# Reading a Nanobody Interface on a Glutaredoxin Fold

How does a small binder hold a surface that is greasy in one place, charged in another, and lined with exposed backbone in a third? That is the chemical problem here. The target is a glutaredoxin domain-containing protein from the Bacillus cereus group, and the sequence shown may be only one domain of it. Glutaredoxins are small redox proteins that work through an active-site cysteine.

Target sequence: MKEIILYGHDRCPYCVNAKDWLGKNSIPFMMKDTTIKENYDEYVEYKEQGVPLLIVKDLENNTEAKILGFSPDAYAKKLGK

The binder is a nanobody, a single antibody domain that makes contact mostly through three loops, CDR1, CDR2 and CDR3.

Starting design: QVQLQESGGGLVQAGGSLRLSCVASGRSISDDEVVWFRQAPGKERKFVAAIILDATHYAESVKGRFTISRDNAKNTVHLQMNSLKPEDTAVYYCHSFPFFGGGSYWGKGTQVTVSS

Predicted complex (target, then binder):
């Protein structure tokens, strides 16, 4: 089981592209808008600032991956697509 | 490429105020996440304040004393620092995070020294 979180905001073209790619690949994810304080506080704790930031949590293995920026190849490799 | 230039630092007595400026050239940073960090000697850089569009975010240690703002007409971000304390002494860095991430842009820093 994977928990997938995308940090970014709507005026970021690469964030829009990331959301579109995830939707087209039927990957459930949670969008967290970094203009909202609670989301920003979470996002900075990853120490990888820049949007979009994709967090992929593998709940079975208690591991997480961070992908900074939108790369279809990196997204596909990490998410098995 | 964006280039960032910080200014407004200096020596000030505790309780005083300073206004830092971060002027960008090369492209507009109006849609960037712009962050002020500070670094005391021998310490890691610490988050101070950020602005994303019109949203502002602050470290708890500066909340209520510092105000971040953006002047898009001048491609500039400011940090108004009031009620300064000796623990605010640091080199202050402006950092612009572009949309795609990865490539970050740092200024050279401006020294703020708060004497007791």

Residues are numbered sequentially along each chain, not by an antibody scheme. Every structure and every outcome below is computed, not measured: plausible as the effects on binding may look, they remain predictions.

The target offers aromatic rings at Y14, Y40 and Y43, a positive charge at R11, a cysteine-proline corner at C12 and P13, and loop backbone around V51 and G69. In the starting model, binder CDR1 brings D31 to R11 and E33 to Y40, Y43 and Q49. CDR2 lies over T34, T35 and Y40. CDR3 sets F99 and F100 near Y14, and both pair backbone to backbone with V51. This design is the first running best.

## 1. I52S, P98G and F99R

Problem: What if two greasy contacts become polar? In CDR2, binder I52 packs against T34, T35 and Y40. In CDR3, F99 covers C12, P13 and Y14, while P98 only grazes G50 and V51. The candidate carries I52S, P98G and F99R together.

Solution: It is inferior by the score, and the running best stays. The model gives no trustworthy placement for the new side chains, so no new contacts can be read. A likely reason is that serine and arginine are poor replacements for nonpolar surface, though the three swaps cannot be separated.

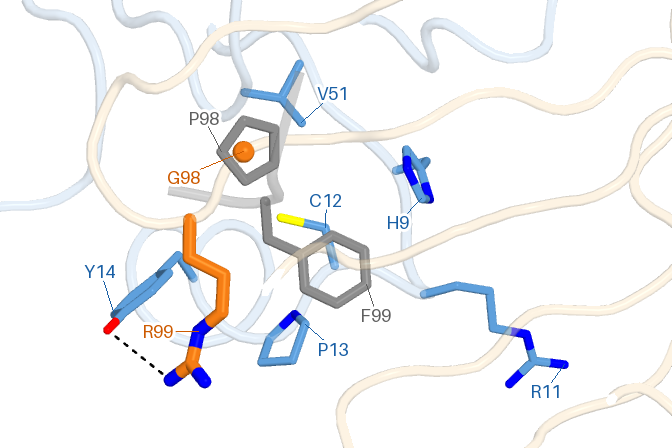
Close-up of F99R and P98G near target residues H9, R11, C12, P13, Y14 and V51, with the old side chain gray, the new one orange and the target's residues blue. Only one of the repeated predictions is pictured each time, with dashes for its possible hydrogen bonds; a bond that most other predictions lack is treated as absent in the text.

## 2. D31N and P98Y

Problem: How much does one negative charge matter? Binder D31, in CDR1, forms a salt bridge with target R11. D31N keeps the size but removes the charge. Alongside it, P98Y puts a large ring in CDR3 where proline makes only slight contact with G50 and V51.

Solution: By the score this candidate, too, is inferior, and neither swap is kept. Its interface is not modelled reliably enough to describe. Neutral asparagine cannot form a salt bridge with R11, which may contribute, but the bulky tyrosine arrives at the same time.

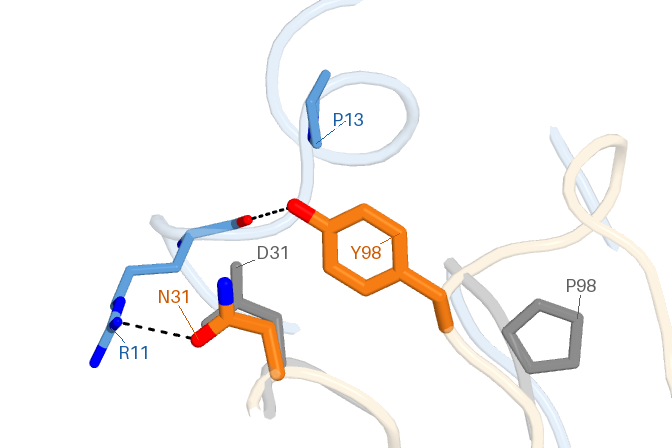
Close-up of P98Y and D31N, with target residues R11 and P13.

## 3. D31N, E33T and G101K

Problem: Can CDR1 give up both its acids? D31 pairs with R11, and E33 hydrogen-bonds to Y40, Y43 and Q49 while packing on both tyrosines. D31N and E33T remove both charges, and G101K adds a long, positive side chain in CDR3, where glycine lightly meets G50, V51 and L68.

Solution: The running best holds, for the candidate is inferior by the score. Its contacts cannot be assigned with confidence. The inference is that threonine, shorter and uncharged, replaces glutamate's reach poorly, but the trial does not isolate that effect.

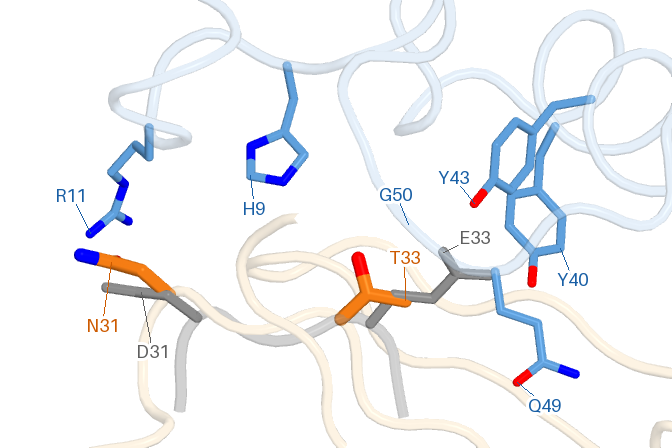
Close-up of E33T and D31N, with target residues H9, R11, Y40, Y43, Q49 and G50.

## 4. E33S, L53E and G101Y

Problem: Does it help to move the acid from CDR1 to CDR2? E33S shortens the residue that bonds to Y40, Y43 and Q49. L53E places a negative charge where leucine packs on R11. G101Y adds a ring at the glycine that sits loosely by G50, V51 and L68.

Solution: Inferior by the score, this candidate leaves the running best unchanged. An acid near R11 sounds attractive, yet the model shows no dependable new salt bridge. Serine's short side chain may forfeit contacts that glutamate makes, but any of the three swaps could be responsible.

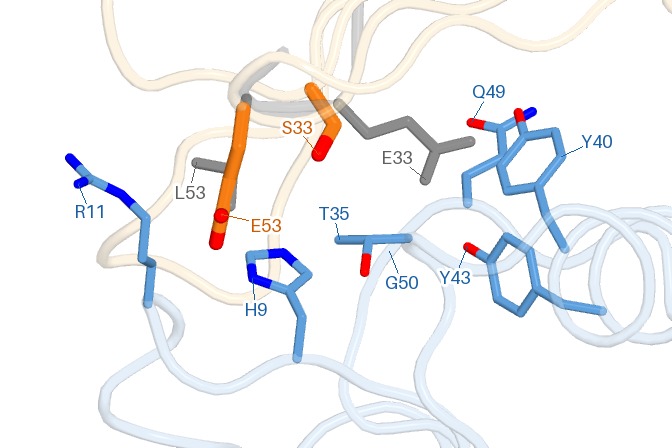
Close-up of E33S and L53E, with target residues H9, R11, T35, Y40, Y43, Q49 and G50.

## 5. S28T and A55V

Problem: What do two small additions of bulk do? S28, in CDR1, has no lasting contact with the target. A55, in CDR2, packs on T35. S28T and A55V each enlarge a side chain modestly.

Solution: The candidate is neither superior nor inferior by the score; it ranks level, and the running best remains as it is. T28 still makes no lasting contact, and V55 still packs on T35. The unchanged contacts fit the level result.

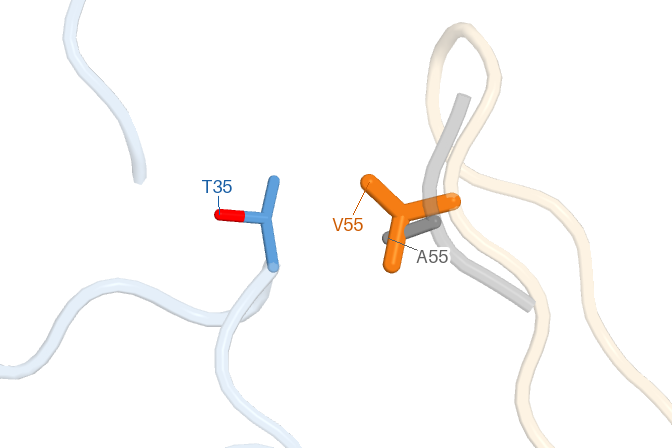
Close-up of A55V, with target residue T35.

## 6. L53M and H57F

Problem: Is a hydrogen bond worth more than a greasy ring in CDR2? H57 bonds through its side chain to the backbone of T34 and packs on T35 and Y40. H57F gives up that bond for a nonpolar ring. L53M exchanges one nonpolar side chain for another beside R11.

Solution: In this setting the candidate is inferior by the score, and both swaps are dropped. The modelled interface is too uncertain to supply new contacts. Phenylalanine's side chain cannot make the T34 bond, a possible cost, but L53M clouds the comparison.

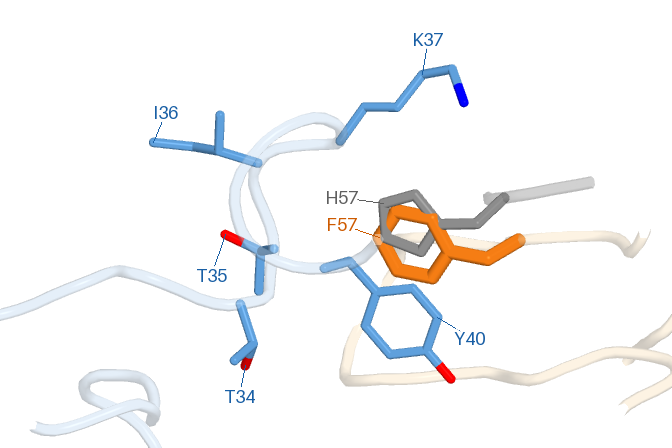
Close-up of H57F, with target residues T34, T35, I36, K37 and Y40.

## 7. E33M, H57R and G101W

Problem: What if three positions change character at once? E33M replaces the acid bonded to Y40, Y43 and Q49 with a nonpolar chain. H57R puts a longer, positive side chain where histidine meets T34, T35 and Y40. G101W brings a very large ring to the edge near G50, V51 and L68.

Solution: Again the score calls the candidate inferior, and the running best stands. No reliable set of new contacts emerges. Methionine cannot reproduce glutamate's hydrogen bonds, a plausible part of the loss, though the other two swaps may matter as much.

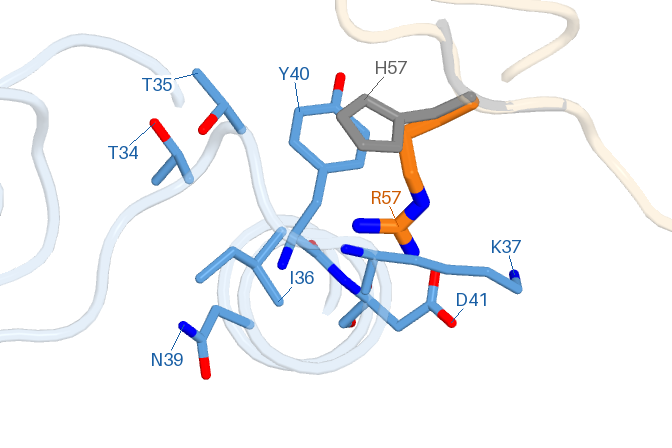
Close-up of H57R, the candidate laid onto the earlier design's pose, with target residues T34, T35, I36, K37, N39, Y40 and D41.

## 8. I52V and F99L

Problem: Can both loops tolerate smaller nonpolar side chains? I52 packs on T34, T35 and Y40. F99 packs on C12, P13 and Y14 and pairs its backbone with V51. I52V trims the first, and F99L replaces the second's ring.

Solution: The score puts this candidate on a par with the running best, which is kept. V52 now packs on H9, T35 and Y40. L99 retains only C12, and the backbone pairings of residues 99 and 100 with V51 disappear. The contacts alone do not explain why so much loss leaves the rank unmoved.

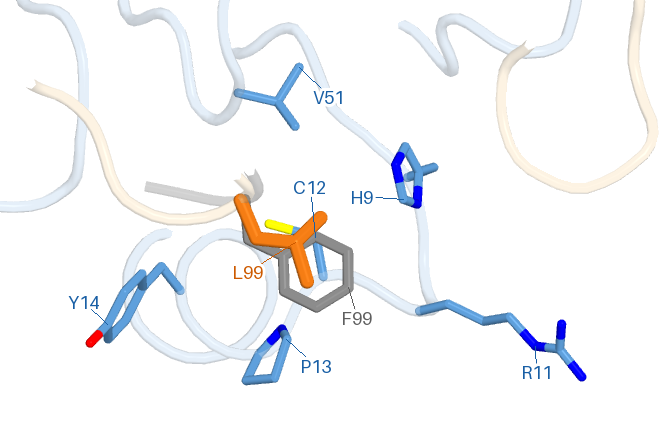
Close-up of F99L, with target residues H9, R11, C12, P13, Y14 and V51.

## 9. A55S and F99Y

Problem: Does a hydroxyl group help at either of two packed positions? A55S adds one where alanine rests on T35. F99Y adds one to the ring that covers C12, P13 and Y14.

Solution: This pairing is inferior by the score and is not adopted. The new positions are not settled well enough to list contacts. Both swaps add polarity to nonpolar side chains, which may carry a cost here, but the trial cannot say which one matters.

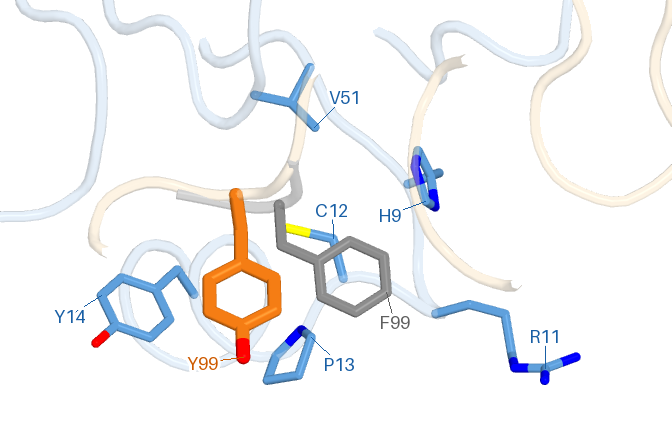
Close-up of F99Y, with target residues H9, R11, C12, P13, Y14 and V51.

## 10. I52V and D54E

Problem: What can one extra carbon do for an acid? D54, in CDR2, has no steady contact with the target. D54E keeps the charge and lengthens the side chain. I52V trims the neighbor that packs on T34, T35 and Y40.

Solution: The candidate is superior by the score and becomes the running best, carrying both swaps forward. E54 forms a modelled salt bridge with R11, V52 keeps T35 and Y40, and L53 gains packing on T35. Glutamate's longer reach toward a positive charge is the likely benefit, although I52V may share in it.

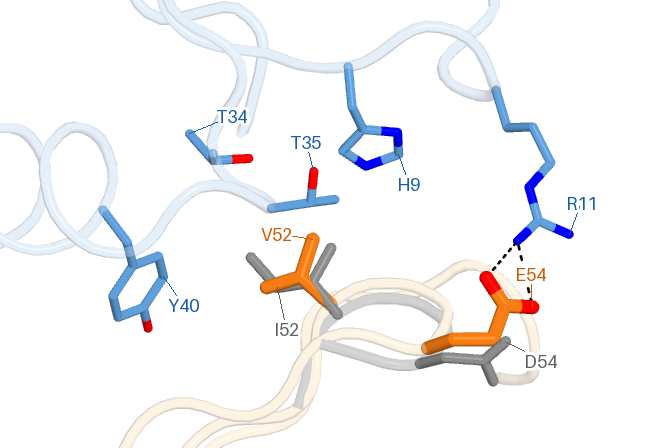
Close-up of I52V and D54E, with target residues H9, R11, T34, T35 and Y40.

## 11. V35E and F100N

Problem: Can polar residues enter at two largely nonpolar points? V35, in CDR1, sits lightly by Y40 and Q49. F100, in CDR3, pairs its backbone with V51 and packs on G69. The swaps are V35E and F100N.

Solution: By the score the candidate is inferior, so the running best stays. E35 also comes lightly near Y43. N100 packs on Y14 and bonds to it through its own backbone, but gives up V51 and G69. E33 loses its bond to Q49. Small gains appear too: F47 on V44, H95 on Q49 and F97 on G50. The lost bonds may outweigh them, but these mixed contacts do not settle the cause.

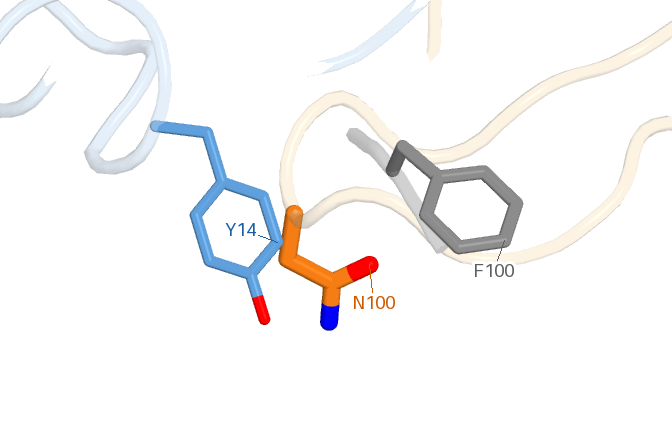
Close-up of F100N, the old binder laid onto the new pose, with target residue Y14.

## 12. E33T, H57V and F100M

Problem: What if all three loops change together? E33T shortens the acid that bonds to Y40, Y43 and Q49. H57V removes the side chain bonded to T34's backbone. F100M replaces the ring near G69 with a flexible nonpolar chain.

Solution: The candidate is far inferior by the score, and nothing is carried forward. Its modelled contacts are not dependable. Neither threonine nor valine can replace the charge or the ring that it displaces, a likely handicap, but the separate costs remain unknown.

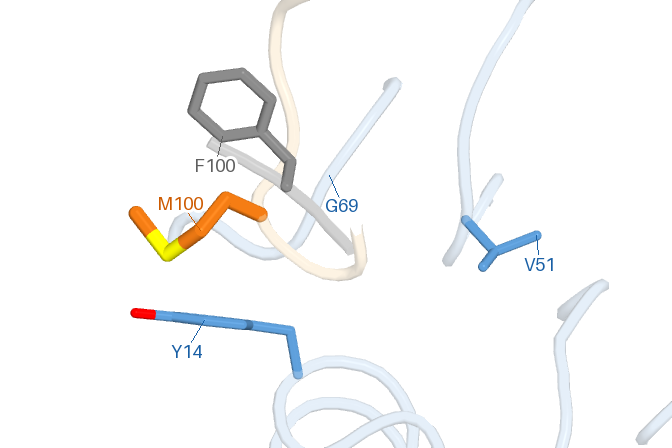
Close-up of F100M, with target residues Y14, V51 and G69.

## 13. E33P and A50M

Problem: How much room is there around Y40? E33 bonds to Y40, Y43 and Q49, and small A50, in CDR2, packs on Y40. E33P installs a rigid residue without a polar side chain, while A50M adds length.

Solution: Far inferior by the score, the candidate is set aside. The model does not place either new side chain reliably. Proline cannot supply glutamate's side-chain hydrogen bonds, a probable part of the cost. Methionine's extra bulk may also matter.

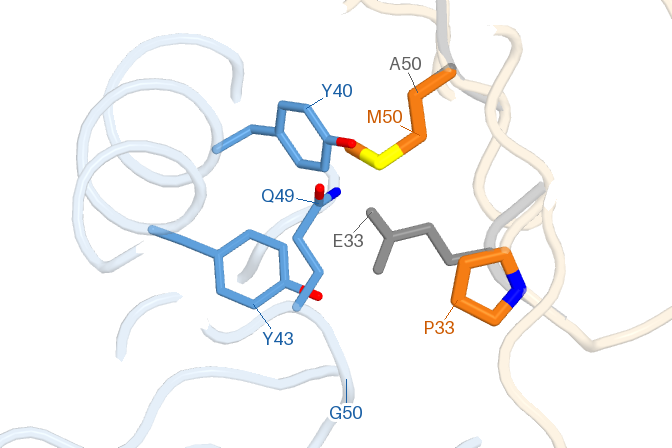
Close-up of E33P and A50M, the candidate laid onto the earlier design's pose, with target residues Y40, Y43, Q49 and G50.

## 14. F97V and F100N

Problem: Can CDR3 lose two rings? F97 packs on Q49, and F97V makes it smaller. F100 pairs its backbone with V51 and packs on G69, and F100N returns here with a different partner.

Solution: This candidate is far superior by the score. It becomes the running best, with V97 and N100 both kept. V97 still packs on Q49. N100 packs on Y14 and G69, keeps the backbone pairing with V51, and adds a side-chain bond to the backbone of F70, while V52 loses T35. Asparagine's polar side chain suits exposed backbone, a likely advantage, but F97V may contribute as well.

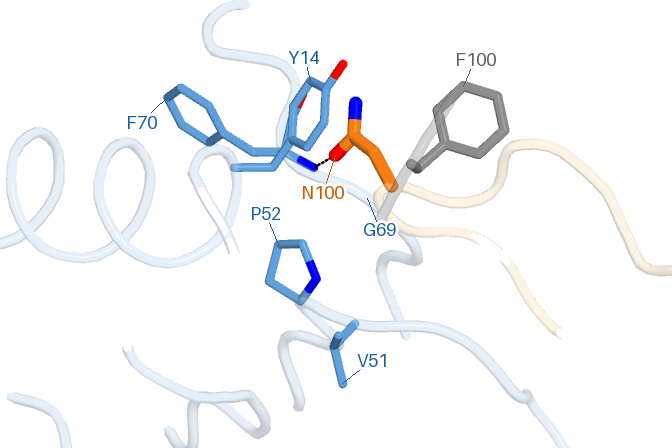
Close-up of F100N, with target residues Y14, V51, P52, G69 and F70.

## 15. L53G, E54Y and G101Y

Problem: Can a ring replace a charge beside R11? E54 forms a salt bridge with R11, and L53 packs on H9, R11 and T35. E54Y removes the acid, L53G removes the neighboring side chain, and G101Y adds a ring near L68 and G69.

Solution: The score ranks the candidate far inferior, and the running best survives intact. Y54 packs on R11 without the salt bridge, and G53 has only slight contact with H9 and R11. Y101 does pack on L68, and V52 gains H9. Lost charge pairing and lost side-chain packing together offer a plausible explanation.

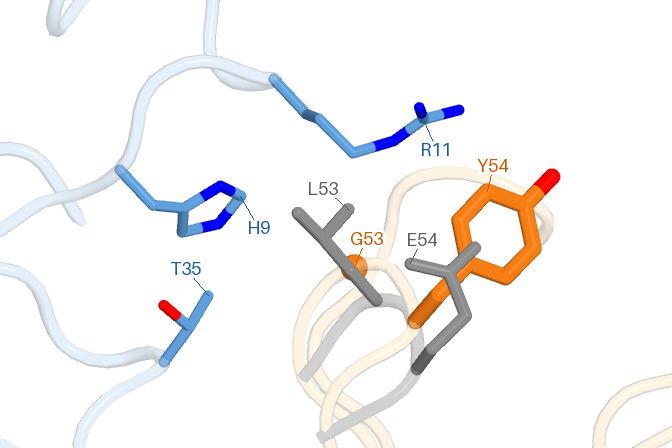
Close-up of L53G and E54Y, with target residues H9, R11 and T35.

## 16. V35E, L53V and H57F

Problem: Do swaps seen earlier behave differently in a new setting? V35E and H57F both return. V35 lies lightly by Y40 and Q49, and H57 bonds to T34's backbone while packing on T35 and Y40. L53V trims the residue on H9, R11 and T35.

Solution: The candidate is superior by the score, and all three swaps enter the running best. F57 packs on T35, I36, K37 and Y40, V53 keeps its three contacts, and E35 stays at the edge. In exchange, the T34 bond goes, and E33 and F47 lose Y40. Broader nonpolar contact from F57 may repay this, but the earlier inferior result with L53M shows that its value depends on the setting.

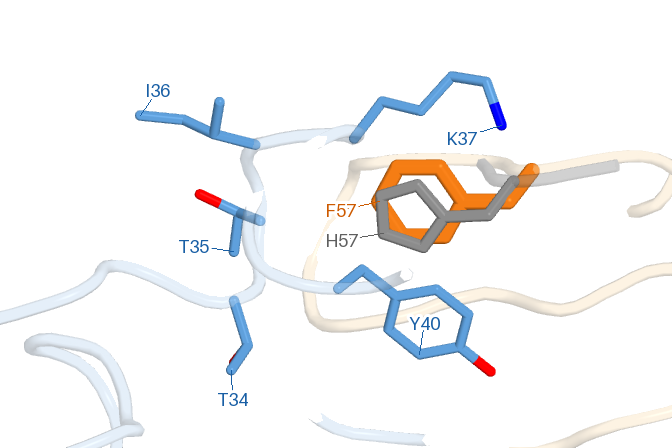
Close-up of H57F, with target residues T34, T35, I36, K37 and Y40.

## 17. V52F and F57L

Problem: Can the ring move from one CDR2 position to another? V52 packs on Y40, and F57 spans T35, I36, K37 and Y40. V52F adds a ring at the first, and F57L removes one from the second.

Solution: Far inferior by the score, this candidate changes nothing in the running best. The model offers no firm new contacts. Leucine lacks phenylalanine's flat ring and may cover this surface less well, while V52F may be too bulky. Their effects stay entangled.

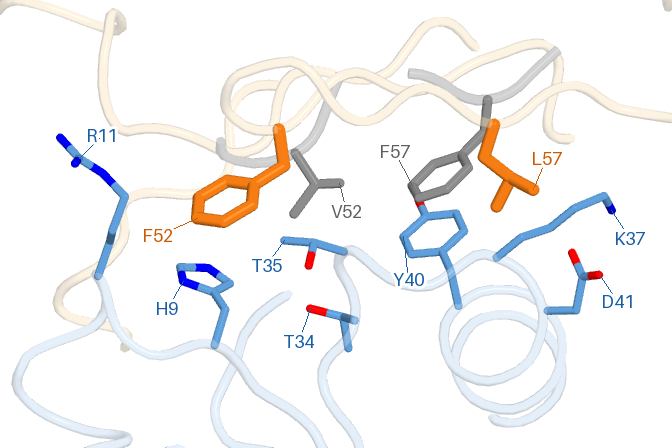
Close-up of F57L and V52F, with target residues H9, R11, T34, T35, K37, Y40 and D41.

## 18. F57L and N100H

Problem: Is another polar side chain as good as asparagine? N100 packs on Y14 and G69, pairs its backbone with V51, and bonds through its side chain to F70's backbone. N100H brings a larger, ring-shaped polar group. F57L again replaces the ring over T35, I36, K37 and Y40.

Solution: It is not, at least in this company: the candidate is far inferior by the score, and both old residues stay. The new arrangement is unresolved. Histidine's different size and shape may disturb N100's contacts, though F57L could account for some or all of the drop.

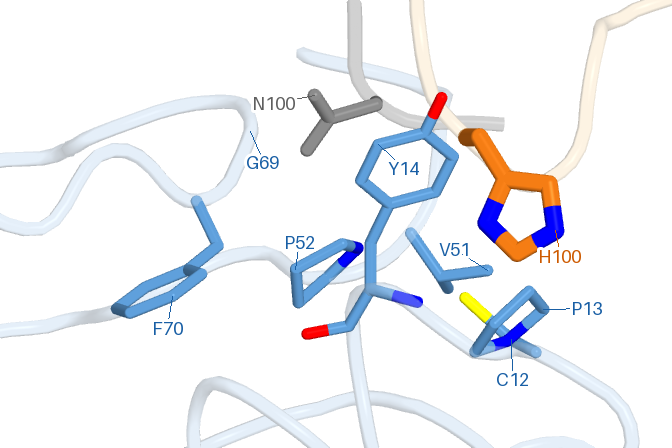
Close-up of N100H, the candidate laid onto the earlier design's pose, with target residues C12, P13, Y14, V51, P52, G69 and F70.

## 19. F57M and V97L

Problem: Will a flexible nonpolar chain do the work of a ring? F57M tests this over T35, I36, K37 and Y40. V97L slightly enlarges the CDR3 residue that packs on Q49.

Solution: The score places the candidate far inferior, so the running best keeps F57 and V97. No dependable contacts can be described for either new side chain. Methionine lacks an aromatic ring, which may weaken coverage here, but V97L prevents a clean verdict.

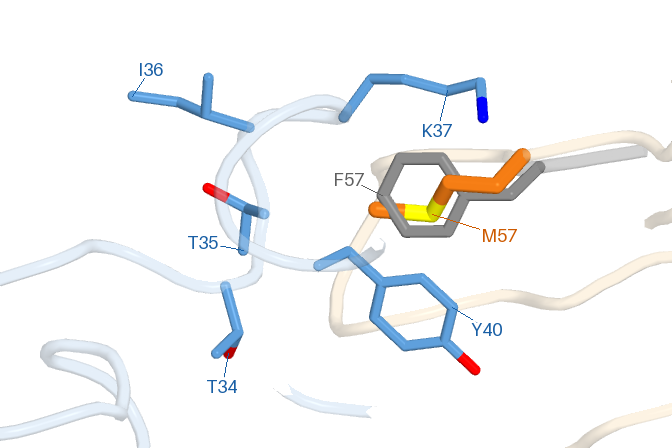
Close-up of F57M, with target residues T34, T35, I36, K37 and Y40.

## What this target wants from a binder

The overall best is the candidate from trial 16. Relative to the start it carries V35E, I52V, L53V, D54E, H57F, F97V and F100N, and it is far superior by the score.

Final design: QVQLQESGGGLVQAGGSLRLSCVASGRSISDDEVEWFRQAPGKERKFVAAIVVEATFYAESVKGRFTISRDNAKNTVHLQMNSLKPEDTAVYYCHSVPFNGGGSYWGKGTQVTVSS

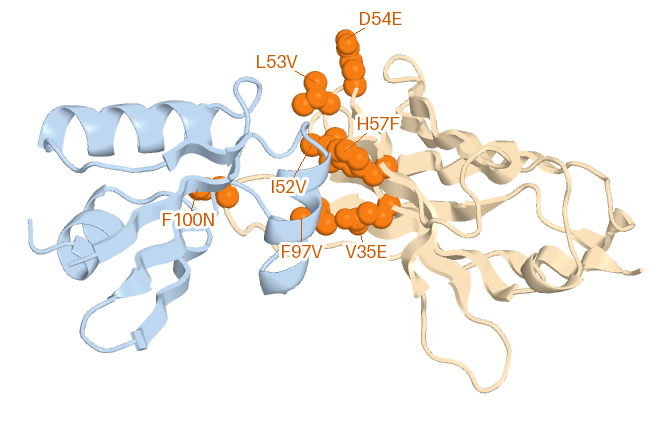
The whole final complex, with the target pale blue, the binder pale orange, and the side chains that differ from the start shown as orange spheres.

The predictions favor a compact, mostly nonpolar CDR2. Small A50 and V52 pack on Y40, V53 meets H9, R11 and T35, and A55 rests on T35. At position 57, an aromatic ring across T35, I36, K37 and Y40 does well in the final setting. Leucine and methionine do not, though each is tested alongside another swap.

In CDR1, they favor keeping E33, which still bonds to Y43 in the final model. Serine, threonine, methionine and proline all appear there in inferior candidates, never alone. An acid that can reach R11 also looks useful: D54E arrives with a salt bridge and a superior rank. That bridge is not among the main contacts of the final complex, however, so its role there is uncertain.

In CDR3, F99 covers H9, C12, P13, Y14 and V51. Arginine and tyrosine occur there in inferior candidates, while leucine ranks level, so a nonpolar side chain seems the safer choice. N100 is best supported where its side chain bonds to F70's backbone and its own backbone pairs with V51. The same asparagine fares worse in trial 11, where both contacts are absent. V97 is enough to pack on Q49.

What should be avoided? The predictions advise against bulk or added charge at G101, polar replacements in the greasy patches, and loss of the acid at E33. Since nearly every candidate combines swaps, these are leanings rather than laws, and single swaps would test them best.